The surface to be bound here mixes greasy side chains and small helical alanines with charged and polar groups, so an antibody must cover the first kind without stranding the second. It belongs to a pyridoxamine 5'-phosphate oxidase family protein from an uncultured Planktomarina species. All structures and binding effects below are model predictions, and none has been measured.

Target: MLNASAIDCIERVRLGFAASVTPKCRPSVPPKGTFVVLDGRMLAFGAICSPGTSSNIGHSQELEVNFVDNFTCKGWRIRGTTSVLRRGSAAFDAFYPQSQAFWVDLAGRINAIVALYKDKFAQMYP

Starting antibody Fv: VH: EVQLVESGGGLVQPGGSLRLSCAASGFTFSNYWMSWVRQAPGKGLEWVANINQDGSTTYYLDSLKGRFTISRDNAKNSLYLQMNSLRAEDTAVYYCARIDVTRLGAMDPWGQGTLVTVSS VL: DIQMTQSPSSLSASVGDRVTITCRASQGIDNHLAWYQQKPGKAPKLLLYAASRLQSGVPSRFSGSGSGTDFTLTISSLQPEDFATYYCQQVYSYPWTFGQGTKVEIK

Predicted structure:
């Protein structure tokens, strides 16, 4: 469960950098602007998953997300594994209404919520 | 300590009604979805109904819709199941359970259960 | 409706044995699956959620795997307190459904 300081930072900053490792052991660190904190305690982001077997985001993928507040020069590192909540599932339907406002025009295109089950988090300094 | 305690079970005639209660303590009740699950004697678990945090959304097993009503009173930290037009096949132990949607709807904890027997 | 089929329906095992229980969904449920343990006369207890994530307070000898339609619960070294009935549950779509249960008995 995220602490209040981390939640405050995430909700103010909104842009996170999601680090993962490809099958060829190469780093991948795309920025994502769809991060939300669900039910005041779980980090997640909205995604547009391609149809078929070739999803960029899979279940149980290890992910580390960094948020940096440029005004304080402090941030948070959150590491965990993912679960994909596809549109139409009970879990998606439970979270989509509370997240919709954060995604605005993009909300209709979001077809999955990717939840991060936190294993570790730490405050950072640049 | 997180606890759920069911009450209101008993013996009832076919066609009768019962109202089950579930008292919650040790957590912020209004932050969680809640569920009823039943288990007929010697049988497996069967999901009955879910209710969201403020009671605005409910889901039922289709065969029970119209006969059973799930509700909650967040001021009293209580979950309810109104059961009408009871039949012999409704005989079961009824459990309430807390749902954590951040764990994909996993149920923890469960109450001890209350037995409902529908018999002539 | 998504049907959950557990295998085997029952098994006999000795303390220290590795026990494997399978659960198959009639259609894809991603990893939206939970495992429960139930002892006679007691309420079910959550063991695993999201197919493989261990609930707090559950011993590490319990593990889970799978996604899509085929799921496995493994007890690496069976203990006396593990003799119980085990249920899988899909939470992907309504109605939520349980497997029929697997009874693990002492040999």
């Amino acid at each position: 469960m995220l602490n209040a300081s981390a939640i405050d930072c995430i909700e103010r900053v909104r842009l996170g950098f999601a680090a993962s490792v490809t099958p060829k052991c190469r780093p991948s660190v795309p920025p994502k602007g769809t991060f939300v904190v669900l039910d005041g305690r779980m980090l997640a982001f909205g995604a547009i998953c391609s149809p078929g077997t070739s999803s960029n985001i899979g279940h149980s993928q290890e992910l580390e997300v960094n948020f940096v507040d440029n005004f304080t020069c402090k941030g948070w590192r959150i590491r965990g594994t993912t679960s994909v909540l596809r549109r139409g599932s009970a879990a998606f339907d439970a979270f989509y209404p509370q997240s919709q406002a954060f995604w605005v025009d993009l909300a209709g295109r979001i077809n999955a919520i990717v939840a991060l089950y936190k294993d570790k988090f730490a405050q950072m300094y640049p | 300590e997180v606890q759920l305690v069911e009450s209101g079970g008993g013996l009832v005639q076919p066609g009768g009604s019962l109202r089950l209660s579930c008292a919650a303590s040790g957590f912020t009740f209004s932050n969680y979805w809640m569920s009823w699950v039943r288990q007929a004697p010697g049988k497996g678990l069967e999901w009955v109904a879910n209710i969201n945090q403020d009671g605005s959304t409910t889901y039922y097993l289709d065969s029970l819709k119209g006969r059973f009503t799930i509700s909650r009173d967040n001021a009293k930290n209580s979950l309810y199941l109104q059961m009408n037009s009871l039949r012999a096949e409704d005989t079961a132990v009824y459990y309430c359970a807390r749902i954590d949607v951040t764990r994909l709807g996993a149920m923890d904890p469960w109450g001890q259960g209350t037995l409902v027997t529908v018999s002539s | 409706d998504i049907q959950m089929t557990q295998s085997p329906s029952s098994l006999s095992a000795s303390v220290g044995d590795r026990v494997t229980i399978t659960c198959r969904a009639s259609q894809g449920i991603d990893n939206h699956l939970a495992w429960y343990q139930q002892k006679p006369g007691k309420a079910p207890k959550l063991l695993l959620y999201a197919a493989s994530r261990l609930q707090s307070g559950v011993p590490s000898r319990f593990s889970g795997s799978g996604s899509g339609t085929d799921f496995t619960l493994t007890i690496s070294s069976l203990q006396p307190e593990d003799f119980a009935t085990y249920y899988c549950q899909q939470v992907y779509s309504y109605p939520w459904t349980f497997g029929q249960g697997t009874k693990v008995e002492i040999k």

Heavy chain (HC) and light chain (LC) residues are numbered sequentially along each chain; residues without a chain label are the target's. Initially, HC CDR-H3 reaches strand residues Arg41, Met42 and Leu85 and helix residues Ala94 and Phe95. The LC meets His59, the strand from Thr81 to Arg86, Ser89, Ala90, Tyr117 and Asp119. Each trial modifies the best design so far and is judged against it.

The first trial, HC D100T/LC A50F, underperforms in silico. LC Phe50 in CDR-L2 lies against Met42, Ser83 and Tyr117, where alanine only grazed Tyr117. However, HC Asp100 in CDR-H3 formed a salt bridge with Arg41, and threonine finds no lasting partner. The lost charge pair may outweigh the new packing, though the replacements are not tested separately.

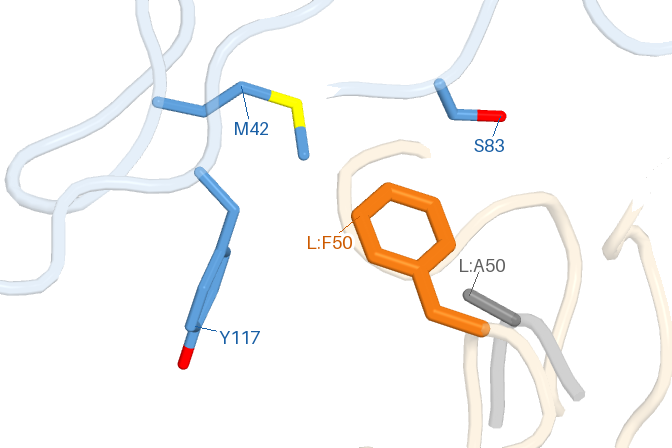
LC A50F beside Met42, Ser83 and Tyr117, with the old side chain gray, the new one orange and the target's residues blue. Only one of the repeated predictions is pictured each time, with dashes for its possible hydrogen bonds; only those that persist from model to model count as bonds in the text.

HC G105W/LC N31D is predicted to stabilize the complex. HC Gly105 in CDR-H3 made no persistent contact, whereas tryptophan spreads over Ala91, Ala94 and Phe95; small alanines plausibly leave room for a broad ring. LC Asp31 in CDR-L1 keeps asparagine's contact with His59 and hydrogen bond to Ser83. Nearby, LC Arg53 trades its Asp119 salt bridge for a hydrogen bond to the Thr82 backbone. Both replacements are carried forward.

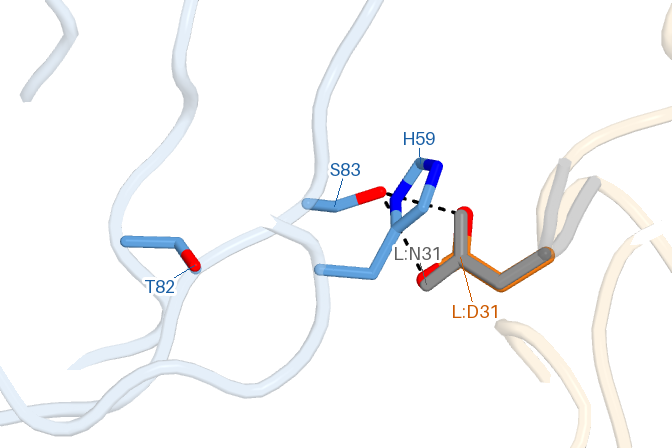
LC N31D with His59, Thr82 and Ser83.

LC D30P is computed to be strongly unfavorable, and no reliable binding pose emerges. LC Asp30 in CDR-L1 rested against His59 and paired with Arg86. Proline removes the charge and restricts the backbone, and either effect could be responsible.

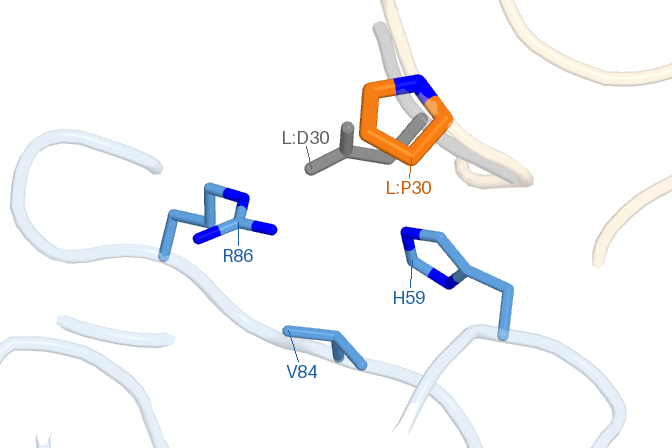
LC D30P with His59, Val84 and Arg86.

With HC W105E/LC D30Q/LC R53F, the design underperforms badly in silico and again cannot be placed with confidence. The trial puts a charge where tryptophan covered the nonpolar helix face, neutralizes the partner of Arg86, and removes the CDR-L2 arginine that hydrogen-bonded to Thr81 and Thr82. Any of these could be costly.

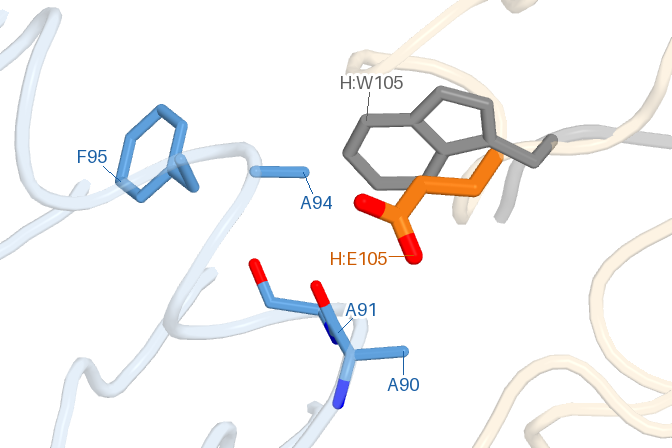
HC W105E with Ala90, Ala91, Ala94 and Phe95.

HC L104F is predicted to destabilize the complex. The CDR-H3 leucine only brushed Ser83, Leu85, Ala91 and Tyr117; phenylalanine presses against Ser83 and Tyr117, and its backbone hydrogen-bonds to Tyr117. These added contacts do not explain the result, though the ring may fit awkwardly.

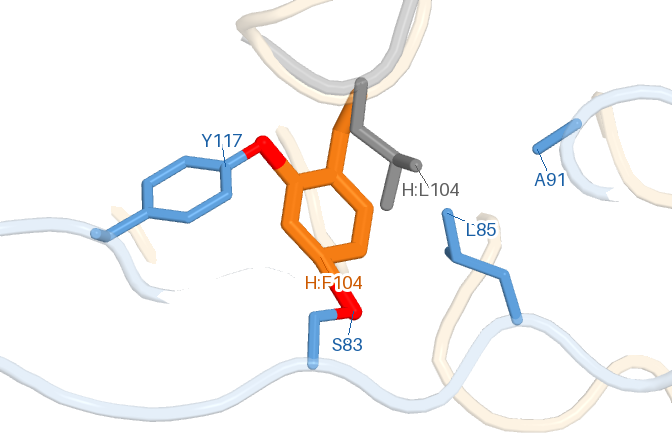
HC L104F with Ser83, Leu85, Ala91 and Tyr117.

LC Y92V outperforms the best design so far in silico and is kept. In CDR-L3, valine gives up tyrosine's contact with Ser89 but preserves the backbone-to-backbone hydrogen bond with Ala90, which needs no particular side chain. HC Trp105 meanwhile gains Ala90 and loses Phe95, so the smaller residue may let the loops settle differently on the helix.

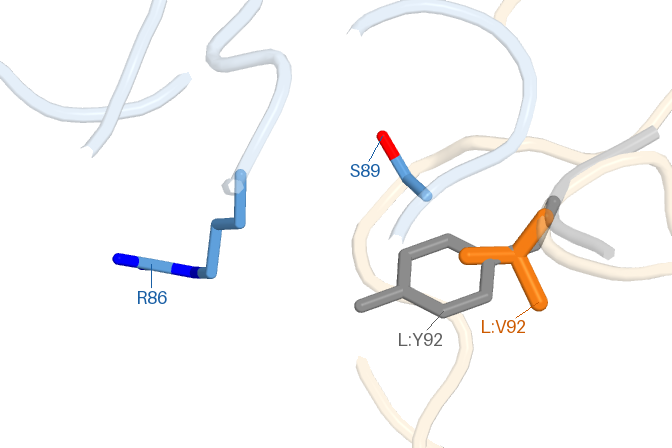
LC Y92V with Arg86 and Ser89.

For LC Y94F, the prediction is essentially unchanged, and tyrosine stays. Either ring at this CDR-L3 position sits against Ala90, suggesting that the hydroxyl contributes little.

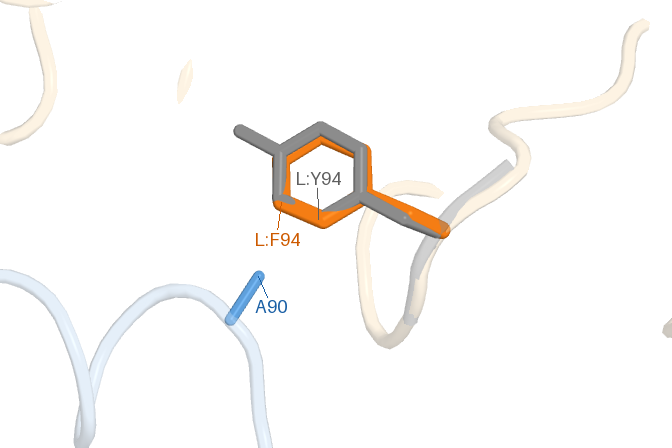
LC Y94F beside Ala90.

The combination HC W33Y/HC L104I/LC V91S is computed to be highly unfavorable. HC residue 33 in CDR-H1 only skims Ala94, and LC residue 91 in CDR-L3 only skims Ala90, both before and after. HC Ile104 gains the same Ser83 and Tyr117 contacts that phenylalanine made. The contacts leave so large a drop unexplained; the other two replacements might disturb the antibody's own loop packing.

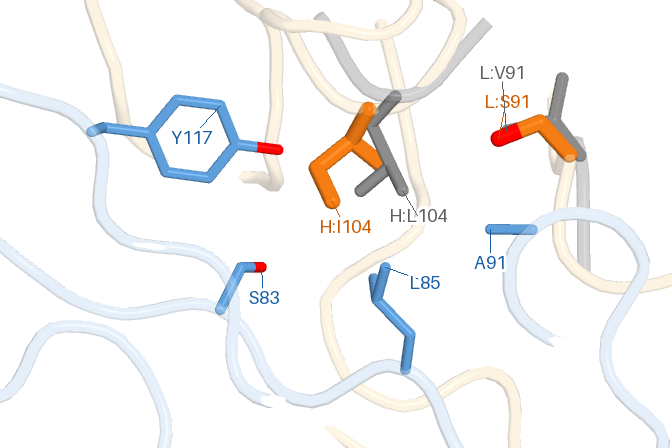
HC L104I and LC V91S with Ser83, Leu85, Ala91 and Tyr117.

HC L104I/LC Y94H/LC W96F is computed to be favorable, and all three replacements are carried forward. This time HC Ile104 settles against Leu85, a natural aliphatic pairing. In CDR-L3, LC His94 largely withdraws from Ala90, while LC Phe96 maintains tryptophan's contact with it. LC Arg53 adds a hydrogen bond to Ser83. No single replacement can be credited, and isoleucine's presence in both this trial and the previous one suggests that context matters.

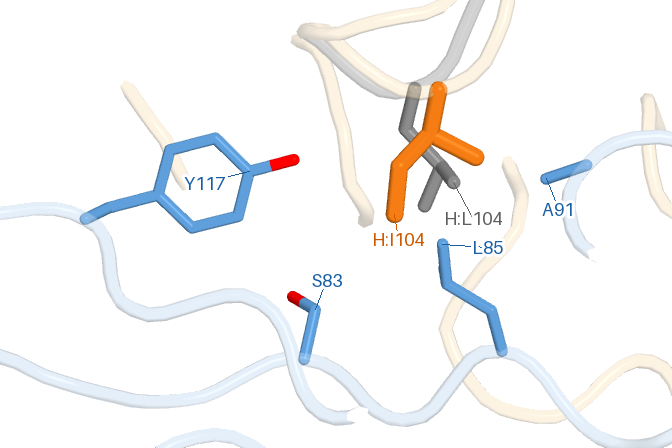
HC L104I with Ser83, Leu85, Ala91 and Tyr117.

The reversion HC W105G is predicted to destabilize the complex. Tryptophan's coverage of Ala90, Ala91 and Ala94 disappears, and glycine offers nothing in its place. Elsewhere, HC Asp100 loses Arg41 and lies near the like-charged Asp39. This single replacement isolates the tryptophan's value and suggests that it also helps position CDR-H3.

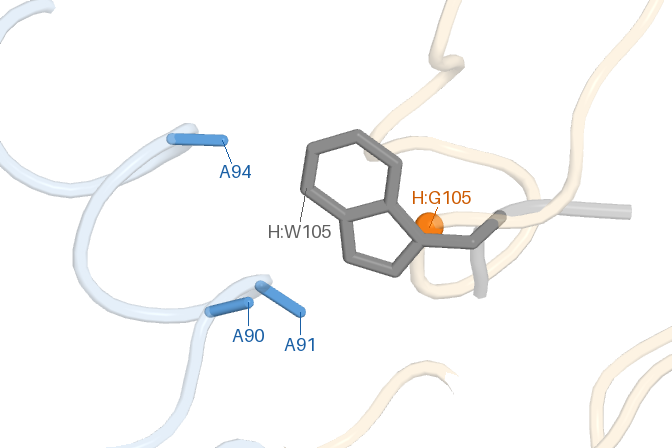
HC W105G with Ala90, Ala91 and Ala94.

In silico, HC T57S/HC T102G/LC D31Y underperforms by a wide margin. HC residue 57 in CDR-H2 has no stable target contact either way. HC Thr102 in CDR-H3 nestled among Asp39, Arg41, Met42 and Phe95 and hydrogen-bonded to Arg41; glycine retains only the backbone bond to Tyr117. LC Tyr31 still touches His59 and reaches Val84, including a hydrogen bond to its backbone, but forfeits aspartate's bonds to His59 and Ser83. Losses at either position could account for the drop.

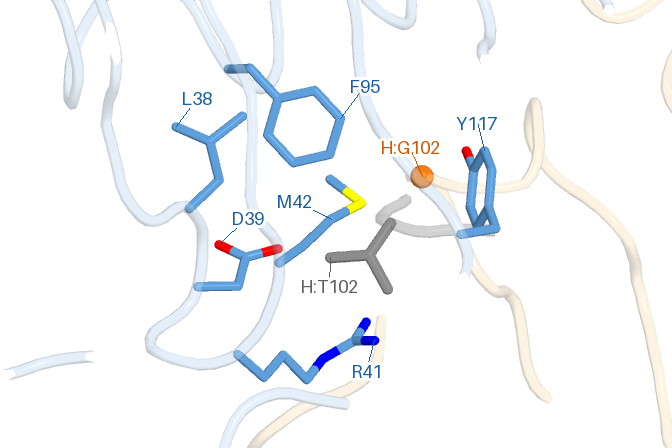
HC T102G with Leu38, Asp39, Arg41, Met42, Phe95 and Tyr117.

LC S52N makes no appreciable computed difference and is not kept. Asparagine in CDR-L2 hydrogen-bonds to Ser60, which serine hardly reached. Such a bond may merely substitute for one to water.

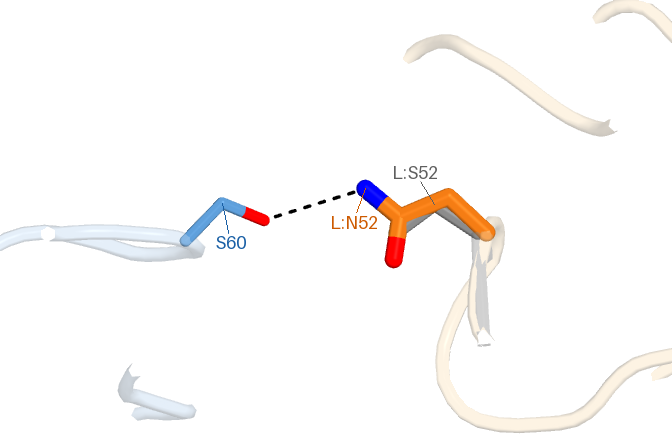
LC S52N beside Ser60.

HC Y32R/LC V91A/LC V92N comes out about level in silico and is set aside. HC Tyr32 in CDR-H1 by now only grazes Arg41, and arginine brings a like charge close to it without an evident net penalty. LC residue 91 remains marginal to Ala90, while LC Asn92 preserves the backbone bond to it.

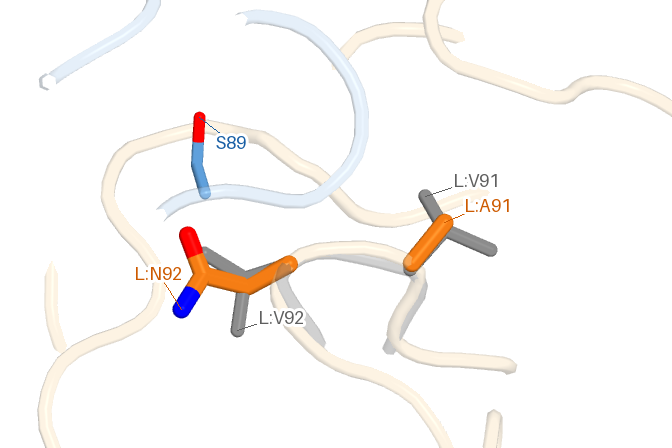
LC V92N and LC V91A near Ser89.

With HC V101K, predicted stability scarcely moves, so valine remains. Lysine keeps this CDR-H3 position's contact with Phe95, adds Ala94 and forms a salt bridge with Asp39. The cost of immobilizing and desolvating a long, charged side chain may cancel those gains.

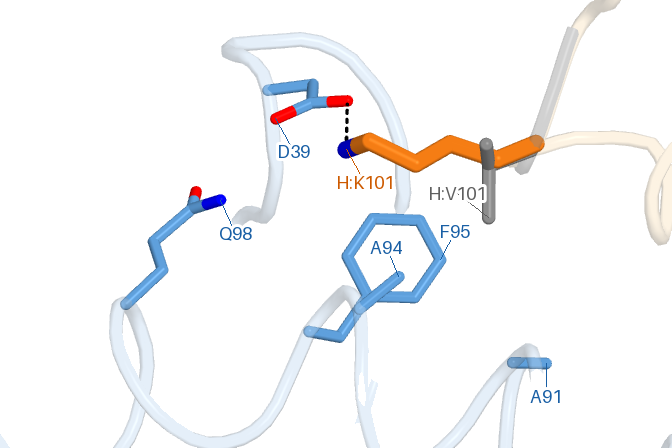
HC V101K with Asp39, Ala91, Ala94, Phe95 and Gln98.

LC R53P/LC V92L/LC F96D is predicted to destabilize the complex severely, leaving no dependable pose. Proline cannot reproduce arginine's hydrogen bonds to Thr81, Thr82 and Ser83, and aspartate puts a charge where a ring met Ala90. Leucine could in principle retain the backbone bond to Ala90, but the three effects cannot be separated.

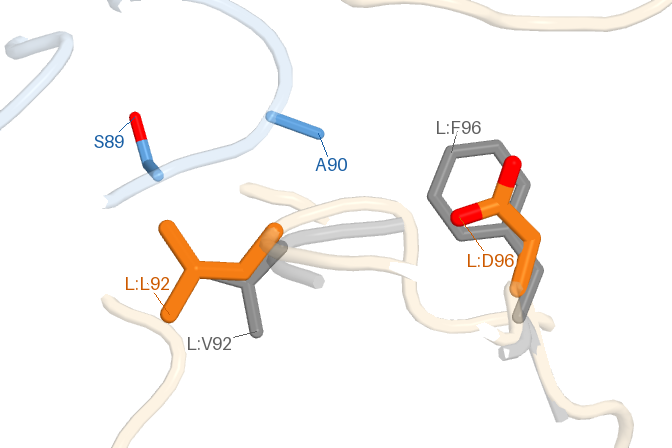
LC V92L and LC F96D with Ser89 and Ala90, the variant laid onto the earlier design's pose.

The best design overall carries HC L104I/HC G105W/LC N31D/LC Y92V/LC Y94H/LC W96F. It far outperforms the starting antibody in silico, and its interface is predicted with confidence.

Final sequence: VH: EVQLVESGGGLVQPGGSLRLSCAASGFTFSNYWMSWVRQAPGKGLEWVANINQDGSTTYYLDSLKGRFTISRDNAKNSLYLQMNSLRAEDTAVYYCARIDVTRIWAMDPWGQGTLVTVSS VL: DIQMTQSPSSLSASVGDRVTITCRASQGIDDHLAWYQQKPGKAPKLLLYAASRLQSGVPSRFSGSGSGTDFTLTISSLQPEDFATYYCQQVVSHPFTFGQGTKVEIK

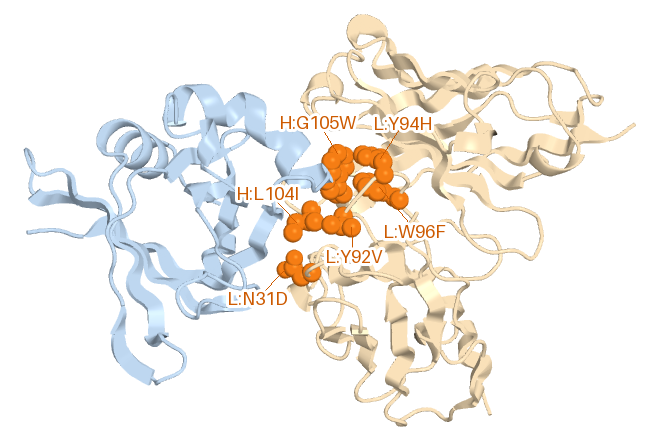
The whole final complex, with the target pale blue, the binder pale orange and side chains that differ from the start as orange spheres.

For this target, the predictions favor a broad aromatic ring at HC 105 over the helix alanines, and an acid at LC 30 facing Arg86. With evidence only from combined replacements, they also favor HC Asp100 opposite Arg41, HC Thr102 beside Arg41 and Met42, a small polar residue at LC 31 for His59 and Ser83, and LC Arg53 donating hydrogen bonds along Thr81 to Ser83. The preferred design places an aliphatic residue at HC 104 against Leu85 and a ring at LC 96 against Ala90, while LC 92 binds through its backbone and does well with a compact side chain.

The predictions argue against proline at LC 30, phenylalanine at HC 104 and glycine at HC 105, and less directly against stripping HC 102 or LC 53 of their polar groups or putting acids against the helix alanines. Extra polar contacts to Ser60 or Asp39 bring no computed benefit on their own.